# Mutating a minibinder against an Arthrobacter protein

The target was the DNA primase/nucleoside triphosphatase C-terminal domain-containing protein from Arthrobacter sp. ISL-30, possibly just one domain of it.

Target sequence: MSQSRFRKFLADCIEKDGDPSVGLTPDELYGVYTSWCLIQRLEPESAKAFWAGMRANGIGPHQVNHRIVCPTLRMRGPAAADYILASQPDLI

Starting binder: MSLRKVKERVEKFKDGEDISIEIVGSSPYLRQLGVADIFLSVPKEKEKEAKSLMDEIVKIAKEYGFKVELEKIPNDNPKLAFYEFELIPER

The predicted pose of the binder on its target:
Amino acid sequence: MSQSRFRKFLADCIEKDGDPSVGLTPDELYGVYTSWCLIQRLEPESAKAFWAGMRANGIGPHQVNHRIVCPTLRMRGPAAADYILASQPDLI
Amino acid sequence: MSLRKVKERVEKFKDGEDISIEIVGSSPYLRQLGVADIFLSVPKEKEKEAKSLMDEIVKIAKEYGFKVELEKIPNDNPKLAFYEFELIPER
Repeated sequence: MSQSRFRKFLADCIEKDGDPSVGLTPDELYGVYTSWCLIQRLEPESAKAFWAGMRANGIGPHQVNHRIVCPTLRMRGPAAADYILASQPDLI
Repeated sequence: MSLRKVKERVEKFKDGEDISIEIVGSSPYLRQLGVADIFLSVPKEKEKEAKSLMDEIVKIAKEYGFKVELEKIPNDNPKLAFYEFELIPER
């Protein structure tokens, strides 16, 4: 059950990019998942369940150049757009 | 608010060290949900020395009203140890 939810999230919201400078922080990845849940009318999983689900899909935090990121991932789609707008509109 | 203060204090531990620290819960929806996590990566050969650092992270989180669940998590790099601190607001 949780496995199919996470696969759909990844299919809708995440794409791979082989550029070694590309990656999402854990805050960004979980953040866009919560945006996707709002669109899907789903209650977000706990942090523990979310990260277990990501590991099952081969995704997890790695240390890269003194940063902790989920490497080679970009966000995409309507949930990503919502996340970006919610996260950055008040920088002024 | 409490997570922001924890973040400010914990990020100072990165100065001049081989460690990496990432705070989860800063984005607007995560703050609204009350999500608070810390990921810590340390070199395996320094894992013993990092114990006092991890104890200090727990102490700081408790000072700002969090209960902490600490877990060593799997990772693919045999030269690193990874930890997750789940910060749970106390009532």

Every structure and binding outcome here was computed, not measured.

## E22D+F82Y

The binder's E22 lay against target P26 and I68, and its F82 against target P61, H62, Q63 and I68. Mutating both put the design far behind the starting incumbent in the prediction. No reliable pose emerged. The shorter acid may have lost reach, or the added hydroxyl may have suited the site poorly.

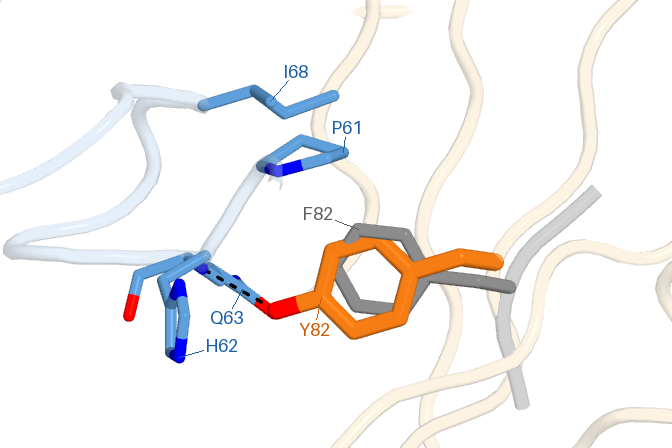
F82Y beside target P61, H62, Q63 and I68, with the old side chain gray, the new one orange and target residues blue. The close-ups each come from a single predicted structure, whose polar contacts are dashed; a bond that most other predictions lack is treated as absent in the text.

## G25R+F39M+F82Q

Besides F82, this mutant replaced G25, whose backbone hydrogen-bonded to target D27, and F39, which nestled among target P26, W51, P61 and I68. It was predicted to bind far worse. Its placement was uncertain, but removing two aromatic rings plausibly weakened the nonpolar packing.

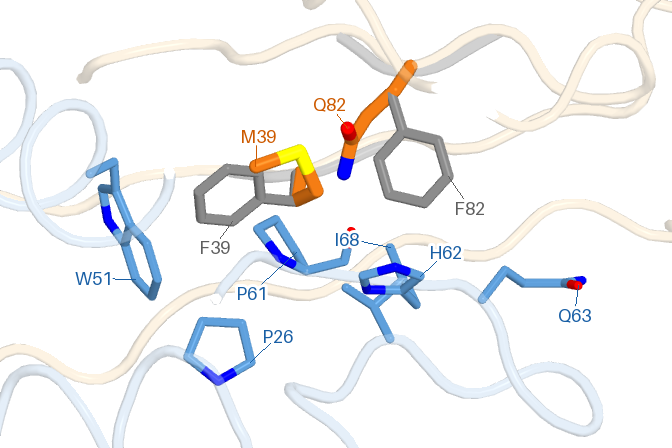
F39M and F82Q overlaid on the earlier pose, near target P26, W51, P61 and I68.

## E22K+D37V+F39D

Binder E22 and F39 shared target P26 and I68, while D37 only grazed target A47 and W51. The prediction left this mutant far behind, with no dependable pose. F39D was a natural suspect, since burying a charge among nonpolar groups is costly, but it was not tested alone.

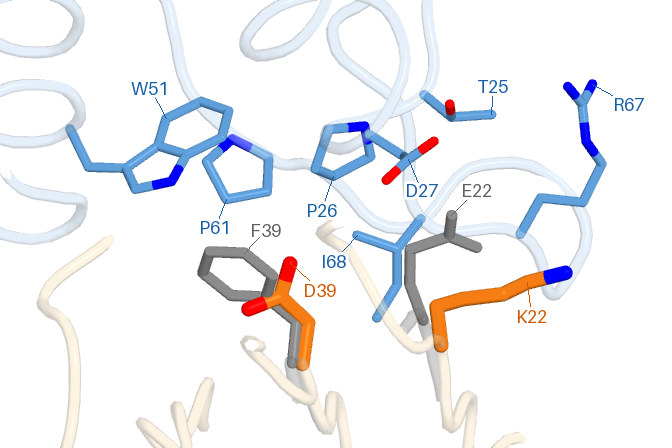
F39D and E22K overlaid on the earlier pose, near target P26, D27, W51 and I68.

## Y29R+L30N

In the binder's second helix, Y29 touched target S35, L38 and A86 and hydrogen-bonded to D82; L30 rested on target D27, Y30 and G31. The pair came out ahead in the prediction and became the incumbent. R29 kept the contact with target L38 and formed a salt bridge with D82, while N30 touched target Y30 and hydrogen-bonded to T34. Either polar pairing could have helped, as could a new hydrogen bond from binder S26 to target D27.

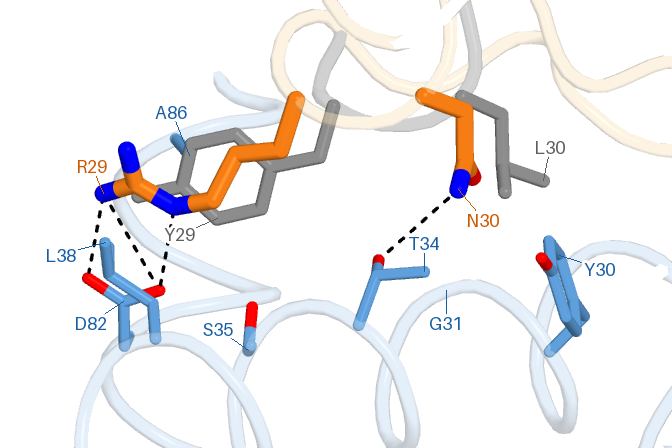
Y29R and L30N with target Y30, T34, L38 and D82.

## E69L

Binder E69, on the third strand, brushed target K48. With leucine there, predicted binding was essentially unchanged, and the incumbent stayed. L69 found no lasting partner, suggesting that the original contact contributed little.

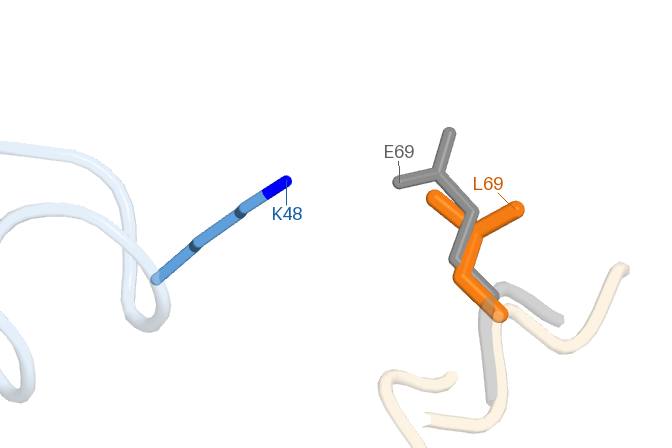
E69L near target K48.

## V35Y

V35, in a binder loop, sat against target A47. The tyrosine mutant was predicted to bind better and took over as incumbent. Y35 lay along target E45 and S46, and binder R29 picked up target T34. The larger ring probably covered surface beyond valine's reach, with a hydroxyl tolerant of polar surroundings.

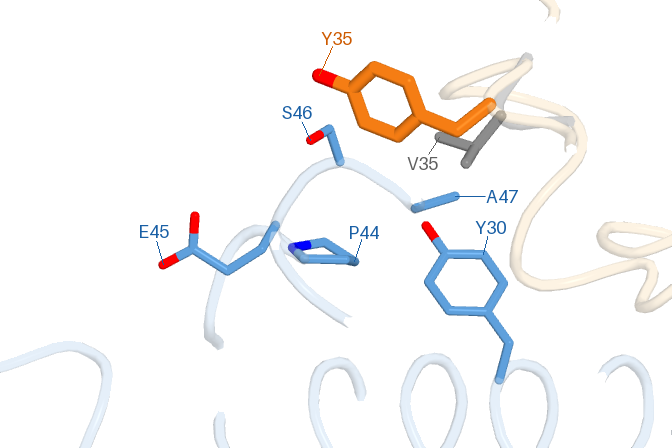
V35Y beside target E45, S46 and A47.

## R29K+F39D+E71K+D76E

Binder R29 and E71 formed salt bridges with target D82 and K48, respectively; F39 occupied the patch around target W51, and D76 skimmed target H62. This combination fell far behind in the prediction and could not be placed confidently. Aspartate at 39 was again suspect, although K71 might also have repelled target K48.

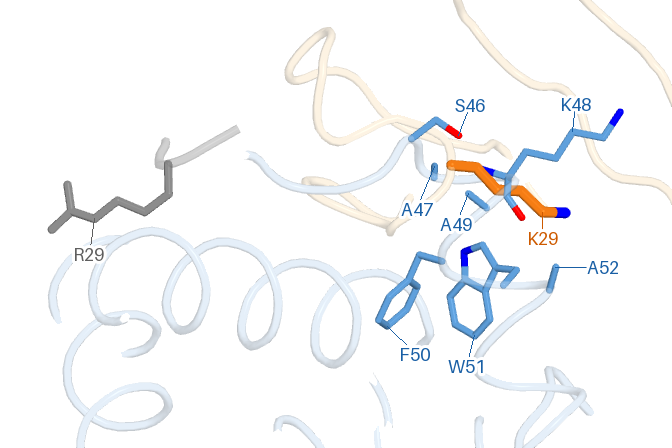
R29K overlaid on the earlier pose, with target S46 through A52 drawn.

## V24D+Y35G+F82I+E86K

Binder V24 touched target P26, D27 and Y30, and Y35 covered target E45 and S46. Binder F82 met target P61 through Q63, and E86 met target K48. Predicted binding was far worse, and no trustworthy pose resulted. The mutant shed two rings and risked repelling both target D27 and K48, so several causes were plausible.

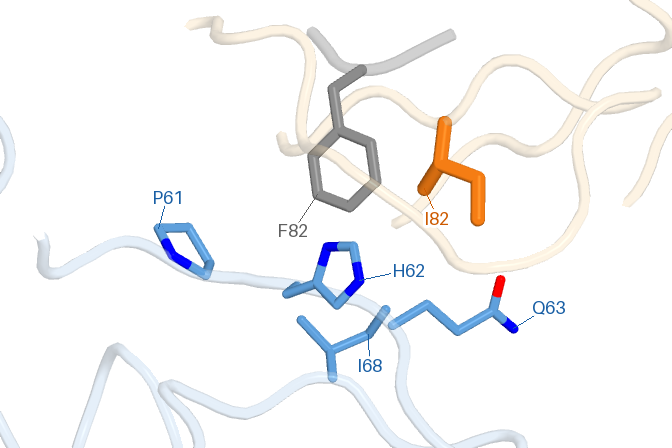
F82I with target P61, H62, Q63 and I68.

## I23V+S27N+E86D

Binder I23 barely reached target D27, S27 leaned on target Y83, and E86 lay against target K48. This mutant came out ahead in the prediction, becoming the incumbent. V23 and D86 behaved like their predecessors, but N27 added hydrogen bonds to target S35 and the G31 backbone. Its longer amide was a likely contributor, though binder E84 also gained a salt bridge with target R55.

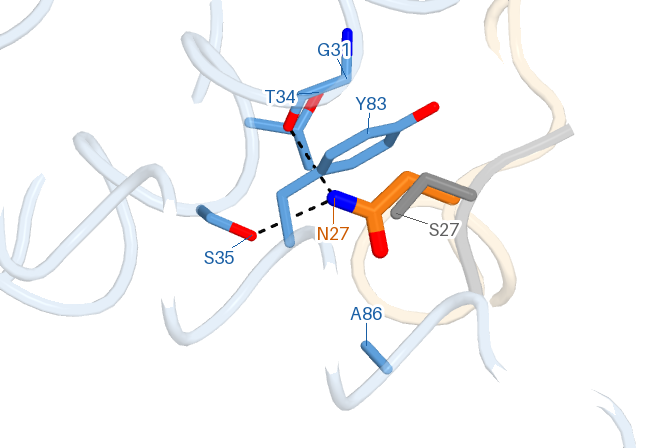
S27N among target G31, T34, S35 and Y83.

## S20A

On the binder's first strand, S20 hydrogen-bonded to the backbone of target H66 and touched I68. Alanine came out level in the prediction and was not kept. It fitted against target Q63, H66, R67 and I68, perhaps making up in packing for the lost bond.

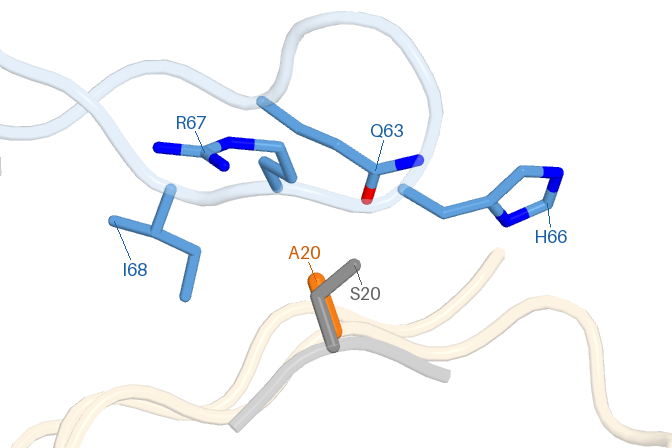
S20A beside target Q63, H66, R67 and I68.

## S41A+D76S

Binder S41 made glancing contact with target Q63 and I68, as did D76 with target H62. The mutant was predicted to bind about as well as the incumbent, which remained. A41 settled against target Q63, while S76 had no consistent contact. Both positions seemed peripheral, unless their effects cancelled.

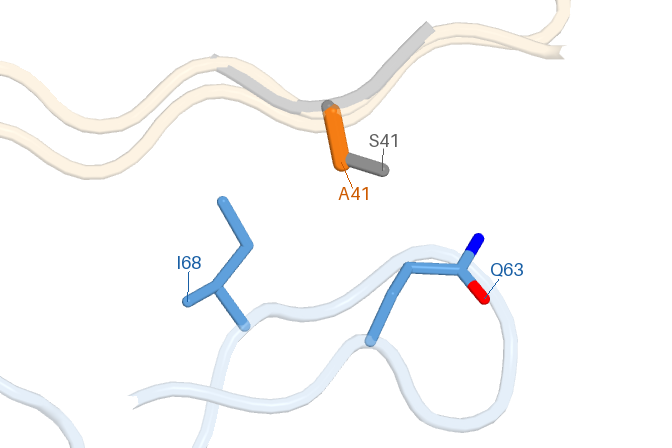
S41A near target Q63 and I68.

## G25N+E71L+I73L

The binder's G25 backbone bonded to target D27, while E71 and I73 just reached target K48 and P61, respectively. The prediction put this mutant far behind. N25 preserved the backbone bond and both leucines stayed marginal, but binder E22 lost hydrogen bonds to target T25 and the D27 backbone. Replacing the flexible glycine may have strained the loop, although contacts gained elsewhere left the size of the drop unexplained.

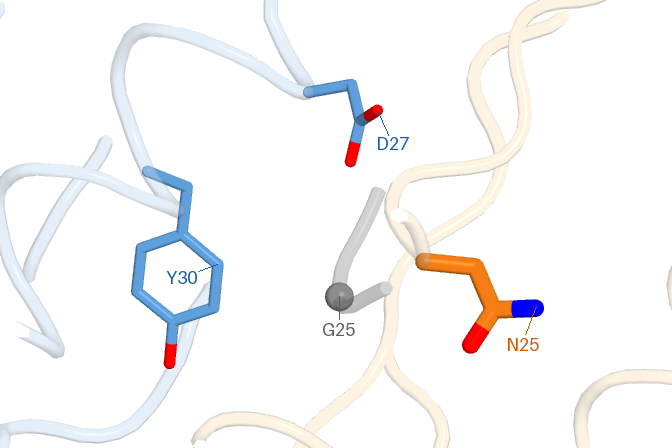
G25N next to target D27 and Y30.

## V23L+Y35G+I73T+L80Q

Binder Y35 covered target E45 and S46, and L80 touched target Q63; V23 and I73 only skirted target D27 and P61. This mutant was predicted to bind worse. L23 and Q80 kept similar contacts, but G35 and T73 held none, and binder F82 slipped off target H62 and Q63. Losing the tyrosine probably mattered, given its earlier benefit on its own.

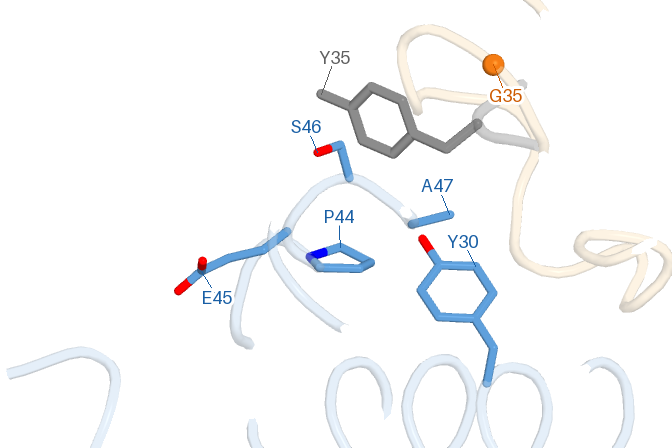
Y35G with target E45, S46 and A47.

## P28T+A36K+L80W

Binder P28 rested on target A86, A36 grazed target A47, and L80 met target Q63. The mutant finished far behind in the prediction. T28 hardly reached its partner, K36 had none, and W80 still touched only target Q63. Binder E22 and S26 lost hydrogen bonds around target D27, perhaps because proline had helped hold the preceding loop in shape.

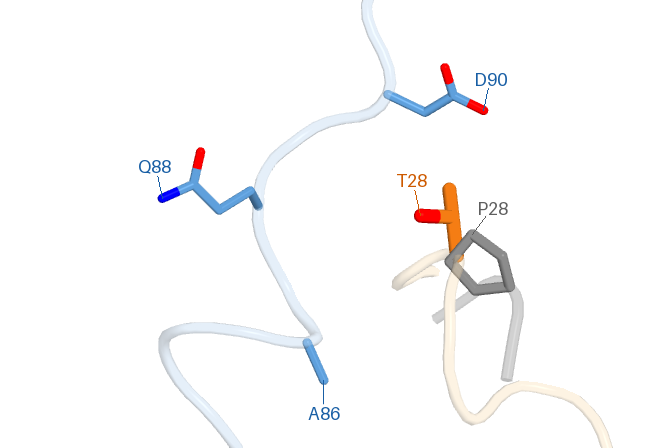
P28T near target A86, Q88 and D90, with the old binder overlaid on the new pose.

## M1S+A36G+D37N+F82M

Binder M1 had no stable contact, A36 brushed target A47, D37 sat against that same residue, and F82 spanned target P61, H62, Q63 and I68. Predicted to bind better, this mutant became the incumbent. S1 and G36 added no contacts, and M82 retained only target P61 and H62. However, N37 hydrogen-bonded to target W51, and binder D76 to target H62. A neutral amide may have suited the tryptophan's surroundings better than an acid, but no mutation could be credited alone.

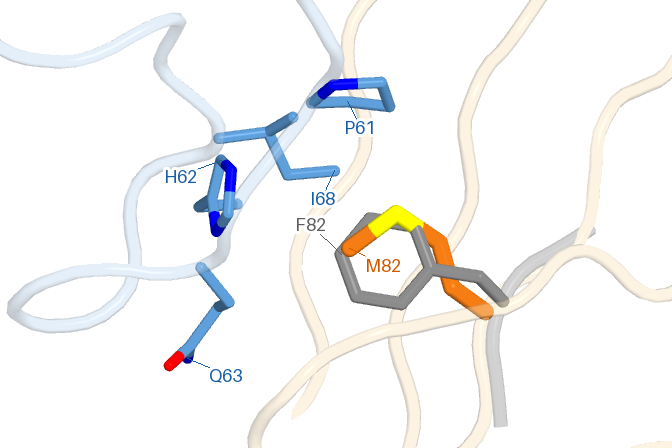
F82M beside target P61, H62, Q63 and I68.

## N27L+R29Y+M82F

Binder N27 hydrogen-bonded to target G31 and S35, R29 paired with target D82, and M82 touched target P61 and H62. The mutant came out behind in the prediction. L27 lay against target Y83 and S87, Y29 moved to target A86 through P89, and F82 regained its old contacts. The extra packing apparently could not replace the lost hydrogen bonds and salt bridge.

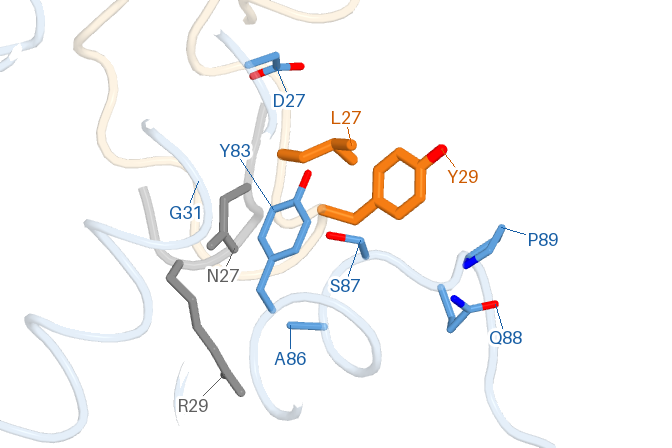
N27L and R29Y with target G31, Y83 and A86 through P89.

## D18F

D18, in a binder loop, scarcely touched target H66. Phenylalanine made no clear difference to predicted binding, so the incumbent stood. The ring found no regular partner, probably because this position lay at the interface's edge.

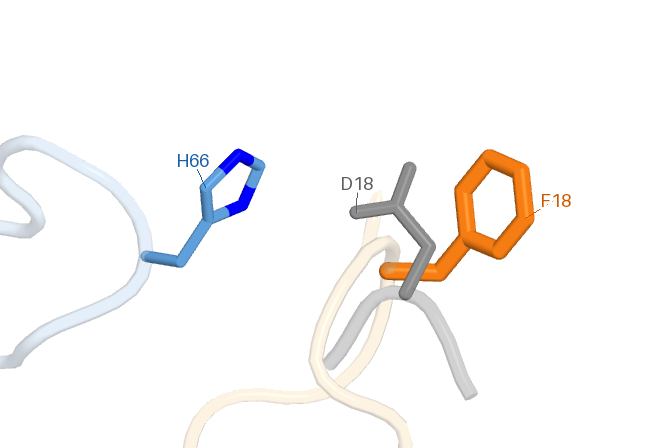
D18F near target H66.

## The resulting design

The best design carried M1S+I23V+S27N+Y29R+L30N+V35Y+A36G+D37N+F82M+E86D. It was predicted to bind far better than the start, with a confidently modelled interface.

Final binder: SSLRKVKERVEKFKDGEDISIEVVGSNPRNRQLGYGNIFLSVPKEKEKEAKSLMDEIVKIAKEYGFKVELEKIPNDNPKLAMYEFDLIPER

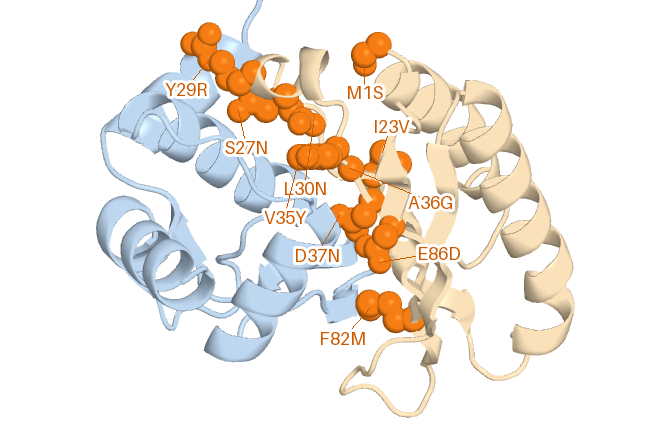
The final complex, with the target pale blue, the binder pale orange and mutated side chains as orange spheres.

## What this target wants

The predictions favored nonpolar packing around target P26, W51, P61 and I68, supplied by binder V24, F39 and methionine or phenylalanine at 82. Every mutant lacking F39 fell far behind, though each carried other mutations. They also favored preserving binder E22, G25, S26 and P28, which contacted or flanked the hydrogen-bonding site at target D27.

Around that core, the favored designs offered specific polar partners: binder N27 for target G31 and S35, R29 for target D82, and N37 for target W51. Tyrosine at binder position 35, over target E45 and S46, was the only improvement isolated by a single mutation. Binder positions 18, 20, 41, 69 and 76 tolerated the replacements tried.

On this modelled evidence, avoid putting charges into the nonpolar patch, stripping the ring from binder position 35, disturbing the loop over target D27, or trading the polar partners at binder positions 27 and 29 for bulk.